The target is a bacterial HicB family protein.

Target sequence: MSFTAVYEPAAEGGFTCWVEEIPAAISEGDTIEEAESNLMNALKLVLECQRELSDQTRSPASLKRSLELAAA

Starting antibody Fv, with each chain numbered sequentially: VH: DVQLVESGGGLVQPGGSRKLSCAASGFTFRTSFMHWVRQAPEKGLEWVAYIRNGTDTEYYADTVKGRFTISRDNPKNTLFLQMTSLRSEDTAMYYCARMNLFVVGFKRSREVWGAGTTVTVSS VL: DIQLTQSPASLAVSLGQRVTISCRASESVTLLDYNFLQWYQQKPGQPPKLLIYAASNLASGVPARFSGSGSGTDFSLNIHPVEEDDIAMYFCQQDLLFTITFGGGTKLEIK

The two are predicted to dock like this:
Amino acid sequence: MSFTAVYEPAAEGGFTCWVEEIPAAISEGDTIEEAESNLMNALKLVLECQRELSDQTRSPASLKRSLELAAA
Amino acid sequence: DVQLVESGGGLVQPGGSRKLSCAASGFTFRTSFMHWVRQAPEKGLEWVAYIRNGTDTEYYADTVKGRFTISRDNPKNTLFLQMTSLRSEDTAMYYCARMNLFVVGFKRSREVWGAGTTVTVSS
Amino acid sequence: DIQLTQSPASLAVSLGQRVTISCRASESVTLLDYNFLQWYQQKPGQPPKLLIYAASNLASGVPARFSGSGSGTDFSLNIHPVEEDDIAMYFCQQDLLFTITFGGGTKLEIK
């Protein structure tokens, strides 16, 4: 499974970019290549922040199990 | 060229309501994380709320949850803060800010702040 | 919410001296080796201005005499040499876990 990056020219110059599937992951760069590199880092951080927030707010009664999406 | 201009402040009674506006120009508004940050007289900064791009997901400080609503009108490049059930401790200068989170590895900050608008809650 | 405690609350130093401002977080603001800790300068009558992001990276246009360091719960802003233009309030700020808090601020004056 992959994510979709969207890039737009920014009014200030360079590009603004975000992940369509996880819109909290947003970044910028002077070129598309720089913006993409920054976006990959932002995506990792957003996902890990989400995990940490879930761990902190989960009910003590809840059960956690891994899900892995397999190619058919 | 990049500018944020707040308006809508003023004197209001405790328990009252007020809606603040912030007009944005010079950057792509609809893809920006937009924030309200306040500063009480002779006090420090307190983040109030932000609204994220795309899905209009909103985050609030605990001190304002249930009373304040952040919203945006992207075609008009305008951010709003609807305040209700106002208390004396809500008296502050309210700043509008563009502040994208998770800006890792980027050499240049595109963070922008307005000059603020004052809300005074007084009986 | 993560509390940020700054020290000192205020200080006055001579031009050319070194200033160190401390920020302590109530819990770690480091995740995946990224520090979710910023420093802001606020001059009288002005909105805040970003100085340092991710603990140690200078924001655009910020002079090299500003520097930041730290990780986990303990962070510092360093100013050396202090110049008259540096008279301001300084705030640390964290944005871990989609919430934002600021430290109480430090007032810098020149003797």
């Amino acid at each position: 499974m992959s994510f979709t990056a969207v890039y737009e020219p920014a009014a200030e110059g360079g590009f603004t970019c975000w992940v369509e599937e996880i819109p909290a992951a947003i970044s910028e760069g002077d070129t598309i290549e720089e913006a993409e590199s920054n976006l990959m880092n932002a995506l990792k951080l957003v996902l890990e922040c989400q995990r940490e927030l879930s761990d902190q707010t989960r009910s003590p009664a809840s059960l956690k199990r891994s899900l892995e999406l397999a190619a058919a | 060229d990049v500018q944020l201009v707040e308006s809508g402040g003023g004197l209001v009674q405790p328990g009252g309501s007020r809606k603040l506006s912030c007009a944005a120009s010079g950057f792509t508004f609809r893809t920006s994380f937009m924030h309200w940050v306040r500063q009480a007289p002779e006090k420090g900064l307190e983040w109030v709320a932000y609204i994220r791009n795309g899905t209009d997901t909103e985050y609030y400080a605990d001190t304002v949850k249930g009373r304040f609503t952040i919203s945006r009108d992207n075609p008009k490049n305008t951010l709003f803060l609807q305040m209700t059930s106002l208390r004396s401790e809500d008296t502050a200068m309210y700043y509008c800010a563009r502040m994208n989170l998770f800006v890792v590895g980027f050499k240049r900050s595109r963070e922008v702040w307005g000059a603020g608008t004052t809300v005074t809650v007084s009986s | 919410d993560i509390q940020l405690t700054q020290s000192p609350a205020s200080l006055a130093v001579s031009l050319g001296q070194r200033v160190t401002i401390s920020c302590r977080a109530s819990e770690s603001v480091t995740l995946l080796d990224y520090n979710f800790l910023q420093w802001y300068q606020q001059k009288p009558g002005q909105p805040p201005k970003l100085l340092i992001y991710a603990a140690s990276n200078l924001a655009s246009g910020v002079p090299a005499r500003f520097s930041g360091s730290g990780s986990g719960t303990d962070f510092s802003l360093n100013i050396h040499p202090v110049e008259e233009d540096d008279i301001a309030m300084y705030f640390c700020q964290q944005d871990l876990l989609f919430t934002i808090t600021f430290g109480g601020g430090t007032k810098l004056e020149i003797k």

All structures here are computed, and every change in binding is a model's prediction rather than a measurement.

## Design 1

What happens when the starting design takes S to H at heavy position 32 (CDR-H1) and L to Y at light position 96 (CDR-L3)?

Result: The design is predicted to bind more tightly, and both mutations carry forward. Heavy S32 has no lasting contact, whereas the larger histidine packs against target I26. Light 96 only shifts from grazing target C49 to grazing E52. Heavy T28 also gains a hydrogen bond to target E8. The added packing may help, though neither mutation is tested alone.

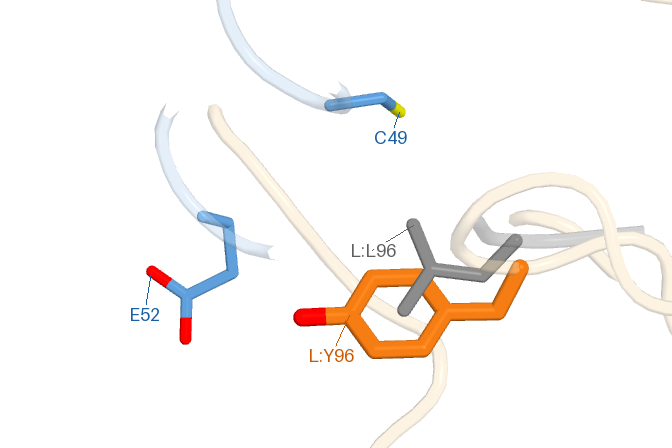
Light L to Y at position 96 near target C49 and E52, with the old side chain gray, the new one orange and target residues blue. Dashes in these pictures mark polar contacts in a single prediction; the text goes by what most predictions agree on, which may be fewer bonds.

## Design 2

How does the best design so far respond to F to W at heavy position 102 (CDR-H3), F to I at light position 36 (CDR-L1) and L to I at light position 97 (CDR-L3)?

Result: It comes out behind in the prediction. Heavy F102 covers helical target residues L45, V46 and C49, but tryptophan misses V46. Light 36 loses both L45 and C49, while light 97 adds L53. Poorer coverage of this hydrophobic patch may outweigh that addition.

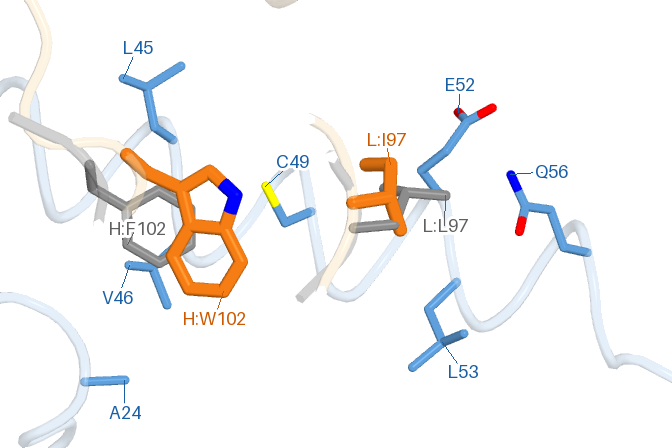
Heavy F to W at position 102 and light L to I at position 97, with target L45, V46, C49 and L53.

## Design 3

What follows from three light mutations: L to M at position 31 (CDR-L1), and Y to I at position 96 and F to Y at position 98 (CDR-L3)?

Result: A weaker binder is expected. Light M31 keeps leucine's contacts with target E48, C49 and E52. Light I96 no longer reaches E52, and light Y98 adds L53 to its C49 contact. Heavy F102 loses target L45, but these modest shifts offer no clear explanation.

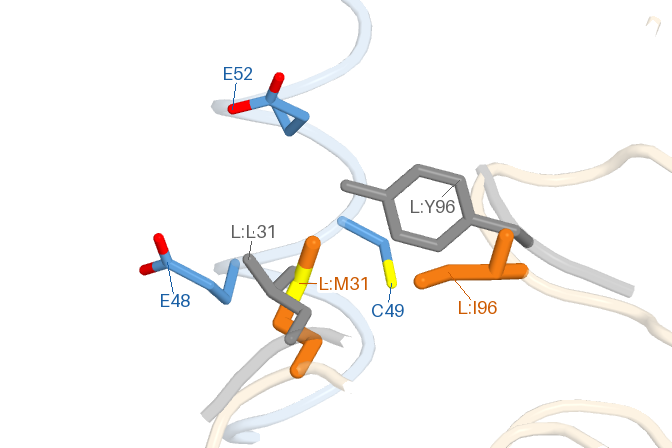
Light L to M at position 31 and Y to I at position 96, near target E48, C49 and E52.

## Design 4

What about T to I at heavy position 31 (CDR-H1), R to W at heavy position 52 (CDR-H2) and Y to H at light position 34 (CDR-L1)?

Result: Tighter binding is predicted, so all three mutations stay. Heavy I31 keeps threonine's contact with target W18 and adds I26. Heavy W52 lies against target P23 and A24, where arginine only brushed A24. Light 34 holds target L45 as before. Nonpolar side chains plausibly suit these nonpolar partners, though heavy R108 also gains a salt bridge to target D30.

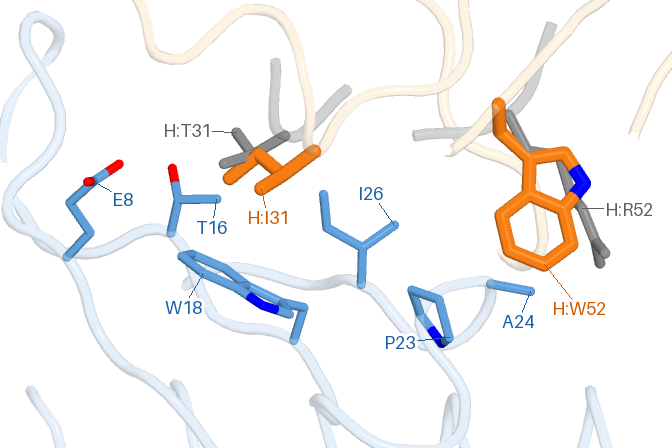
Heavy T to I at position 31 and R to W at position 52, with target W18, P23, A24 and I26.

## Design 5

What is the effect of R to K at heavy position 110 and V to R at heavy position 112 (CDR-H3), with L to E at light position 31?

Result: Predicted binding is about level with the best design so far, which stays. Heavy K110 gives up arginine's salt bridge to target E28 and hydrogen bond to the G13 backbone. Heavy 112 loses a faint touch on target E12. Light E31 drops target C49 and brings negative charge near E48 and E52. New light-chain packing on target L45 and C49 may compensate.

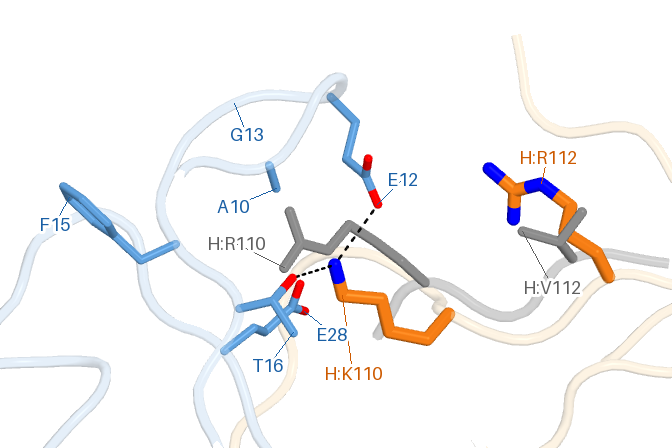
Heavy R to K at position 110 and V to R at position 112, near target E12, G13 and E28.

## Design 6

How do F to L at heavy position 102 and Y to M at light position 96 fare together?

Result: The design is predicted to bind more weakly. Heavy L102 keeps target L45 and V46 but loses C49, and light M96 loses tyrosine's glancing contacts with target E52 and Q56. Both mutations remove a ring facing the helix, so either could be responsible.

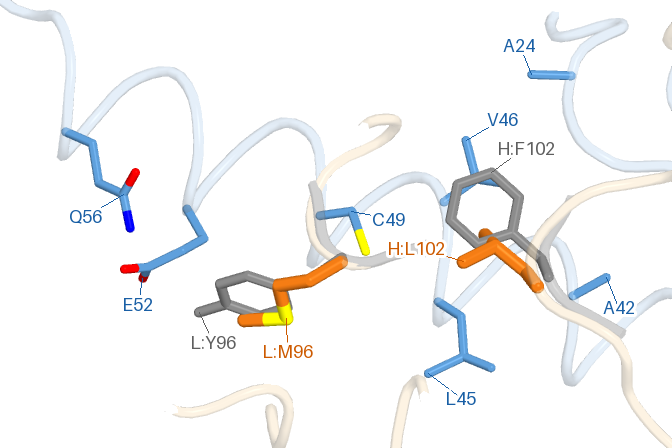
Heavy F to L at position 102 and light Y to M at position 96, with target L45, V46, C49, E52 and Q56.

## Design 7

What do heavy W to V at position 52 and R to Y at position 108 (CDR-H3) do?

Result: The prediction barely moves, and neither is kept. Heavy V52 only skims target A24 and loses P23. Heavy Y108 trades a salt bridge with target D30 for a hydrogen bond, and loses arginine's bonds to the E12 and G13 backbone. Neither original side chain appears essential.

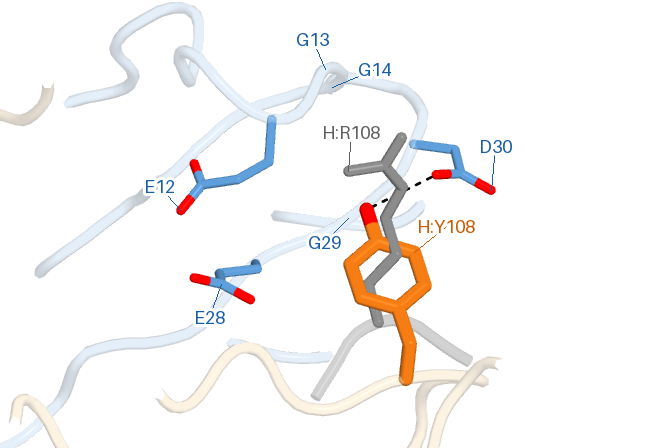
Heavy R to Y at position 108, near target E12, G13 and D30.

## Design 8

Where do heavy T to A at position 28 (CDR-H1), F to Y at position 106 (CDR-H3) and R to K at position 110 lead?

Result: Expected binding is much the same, so the best design so far stands. Heavy A28 lacks the hydroxyl that bonded to target E8. The ring at heavy 106 moves from target E34 to E28, and heavy K110 packs against E28 without arginine's salt bridge. These polar links seem dispensable.

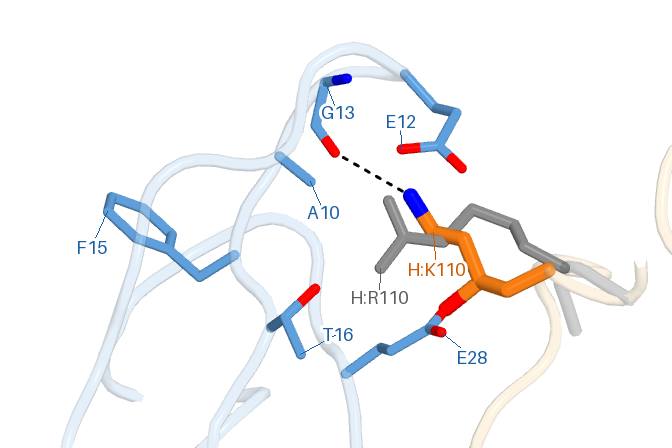
Heavy R to K at position 110, with target E12, G13 and E28.

## Design 9

What comes of heavy N to G at position 53 (CDR-H2), R to L at position 108 and S to A at position 109 (CDR-H3)?

Result: The design roughly ties in the prediction and is set aside. Heavy 53 grazes target P23 either way, and heavy 109 makes no steady contact. Heavy L108 loses arginine's salt bridge to target D30 and its backbone hydrogen bonds, again suggesting that this position needs no charge.

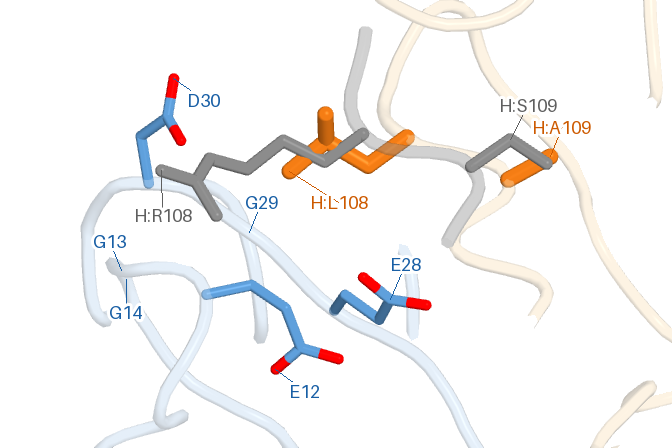
Heavy R to L at position 108 and S to A at position 109, near target G13, E28 and D30.

## Design 10

How does the design do with heavy T to K at position 28, N to F at position 53 and F to Q at position 102?

Result: It is expected to be a weaker binder. Heavy K28 packs against target E8 instead of hydrogen bonding, and heavy F53 firms up contact with target P23. Heavy Q102 hardly reaches target L45 and loses V46 and C49. A polar amide on this hydrophobic patch is the likeliest cause.

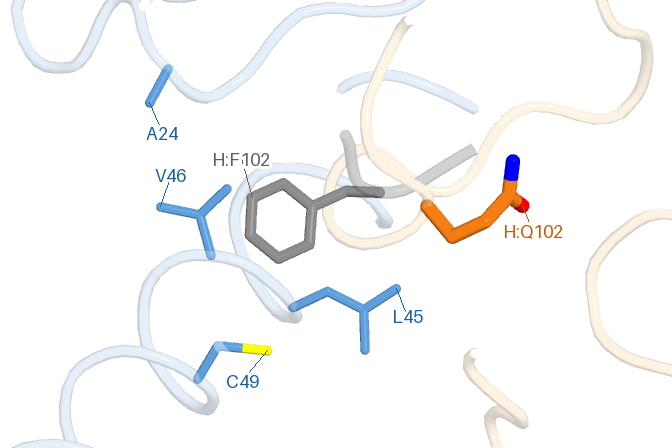
Heavy F to Q at position 102, with target L45, V46 and C49.

## Design 11

What happens with heavy F to G at position 106, K to V at position 107 and R to L at position 110, all in CDR-H3?

Result: The design falls far behind in the prediction. Heavy G106 loses target E34, V107 loses faint contacts with target D30 and E34, and L110 loses target E12, G13 and E28. The binder shifts position, and heavy H32 leaves target I26. Removing two positive charges beside an acidic surface may be costly, and glycine may loosen the loop.

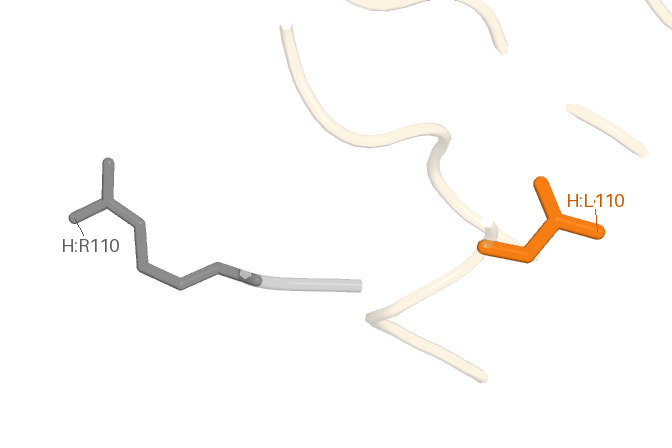
Heavy R to L at position 110, with the old binder laid onto the new pose and no target residue close enough to draw.

## Design 12

What about F to L at heavy position 102, with Y to R at light position 96 and F to W at light position 98?

Result: Much weaker binding is predicted. Yet heavy L102 keeps target L45, V46 and C49, and light R96 turns a glancing touch on target E52 into a salt bridge. Light W98 loses target Q50 but adds A24, V46 and L53. The contacts do not explain the drop, and more contacts need not mean a better fit.

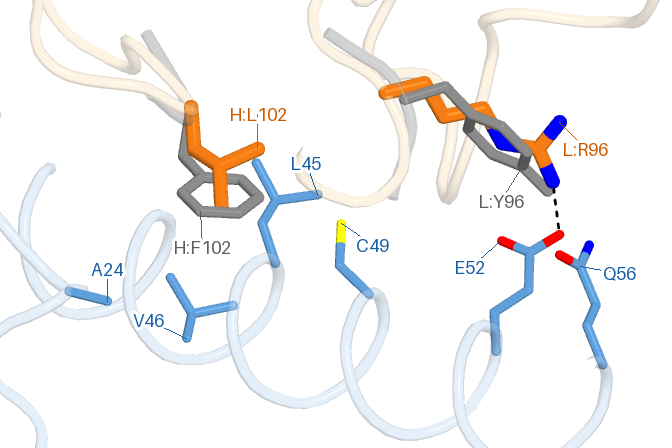
Heavy F to L at position 102 and light Y to R at position 96, with target L45, V46, C49 and E52.

## Design 13

What follows from heavy I to T at position 31, F to Y at position 106 and R to K at position 108?

Result: Predicted binding is essentially unchanged, and none is retained. Heavy T31 holds target W18 but loses I26, and heavy Y106 moves from target E34 to E28. Heavy K108 preserves the salt bridge to target D30 without arginine's backbone bonds. Heavy I31 alone therefore seems unlikely to explain the gain in design 4.

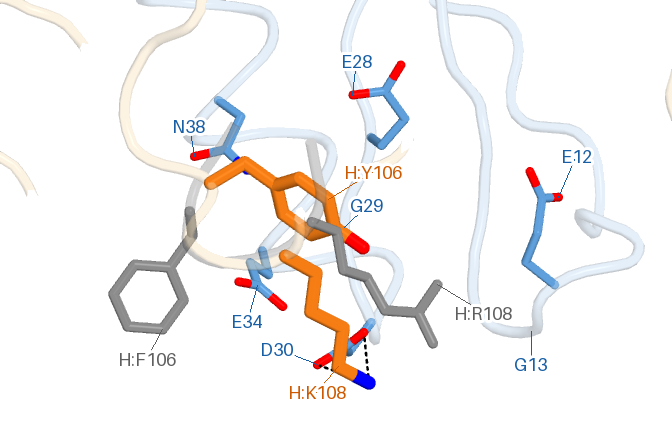
Heavy R to K at position 108 and F to Y at position 106, near target E28, D30 and E34.

## Design 14

How do heavy R to L at position 98, G to A at position 105 and F to H at position 106, all in CDR-H3, turn out?

Result: The design comes out ahead in the prediction, and all three carry forward. Heavy L98 gives up a salt bridge to target E12, and H106 leaves target E34 to graze E28. Heavy A105 packs against target N38, which glycine only brushed. Heavy V104 also gains N38, and the heavy K107 backbone hydrogen bonds to target E28, although heavy 31 and 32 lose target I26. The loop may sit better overall, but no single mutation can take the credit.

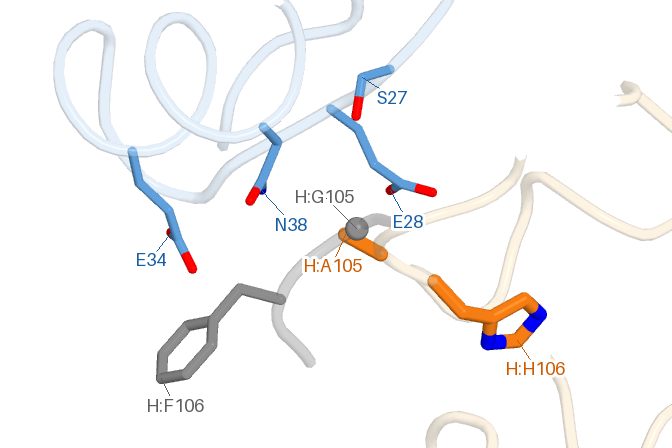
Heavy G to A at position 105 and F to H at position 106, with target E28, E34 and N38.

## Design 15

What is the effect of heavy V to L at position 104, K to H at position 107 and S to R at position 109, all in CDR-H3?

Result: The design is predicted to bind more weakly than the best design so far. Heavy L104 keeps target N41 and gains L45, but loses N38 and A42. Heavy H107 loses all of lysine's contacts, including the backbone bond to target E28 and the salt bridge to D30. Heavy R109, previously out of contact, only skims E28. The loop appears less well anchored.

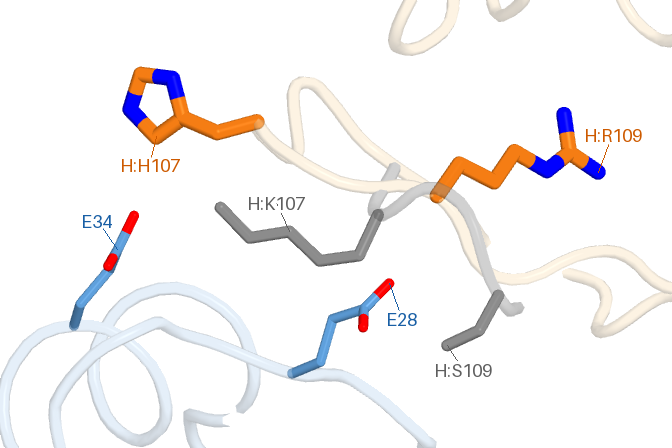
Heavy K to H at position 107 and S to R at position 109, near target E28 and E34, with the old binder laid onto the new pose.

## What the predictions favor

Design 14 is the best overall, combining its mutations with those of designs 1 and 4. It has a confidently modelled interface and is predicted to bind far more tightly than the start.

Final sequence: VH: DVQLVESGGGLVQPGGSRKLSCAASGFTFRIHFMHWVRQAPEKGLEWVAYIWNGTDTEYYADTVKGRFTISRDNPKNTLFLQMTSLRSEDTAMYYCALMNLFVVAHKRSREVWGAGTTVTVSS VL: DIQLTQSPASLAVSLGQRVTISCRASESVTLLDHNFLQWYQQKPGQPPKLLIYAASNLASGVPARFSGSGSGTDFSLNIHPVEEDDIAMYFCQQDYLFTITFGGGTKLEIK

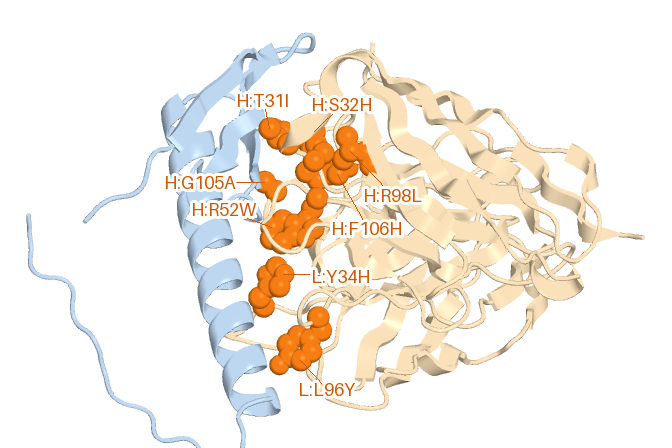
The final complex, with the target pale blue, the binder pale orange and side chains that differ from the start as orange spheres.

The predictions favor nonpolar coverage of target L45, V46 and C49, centered on heavy F102 and flanked by light L31, H34, F36, L97 and F98. Every design replacing heavy F102, light Y96 or light F98 falls behind, though always alongside other mutations. Hydrophobic heavy I31, F33 and W52 cover target W18, I26, A24 and P23, with some latitude at 31 and 52.

In CDR-H3, the predictions favor compact heavy V104 and A105 near target N38, a ring at heavy 106, and heavy K107 facing target E28 and D30. Heavy 110 tolerates arginine or lysine, while heavy 108 accepts varied side chains. They argue against resizing heavy 102 or making it polar, stripping ring and charge together from heavy 106, 107 and 110, and assuming that an extra salt bridge will help.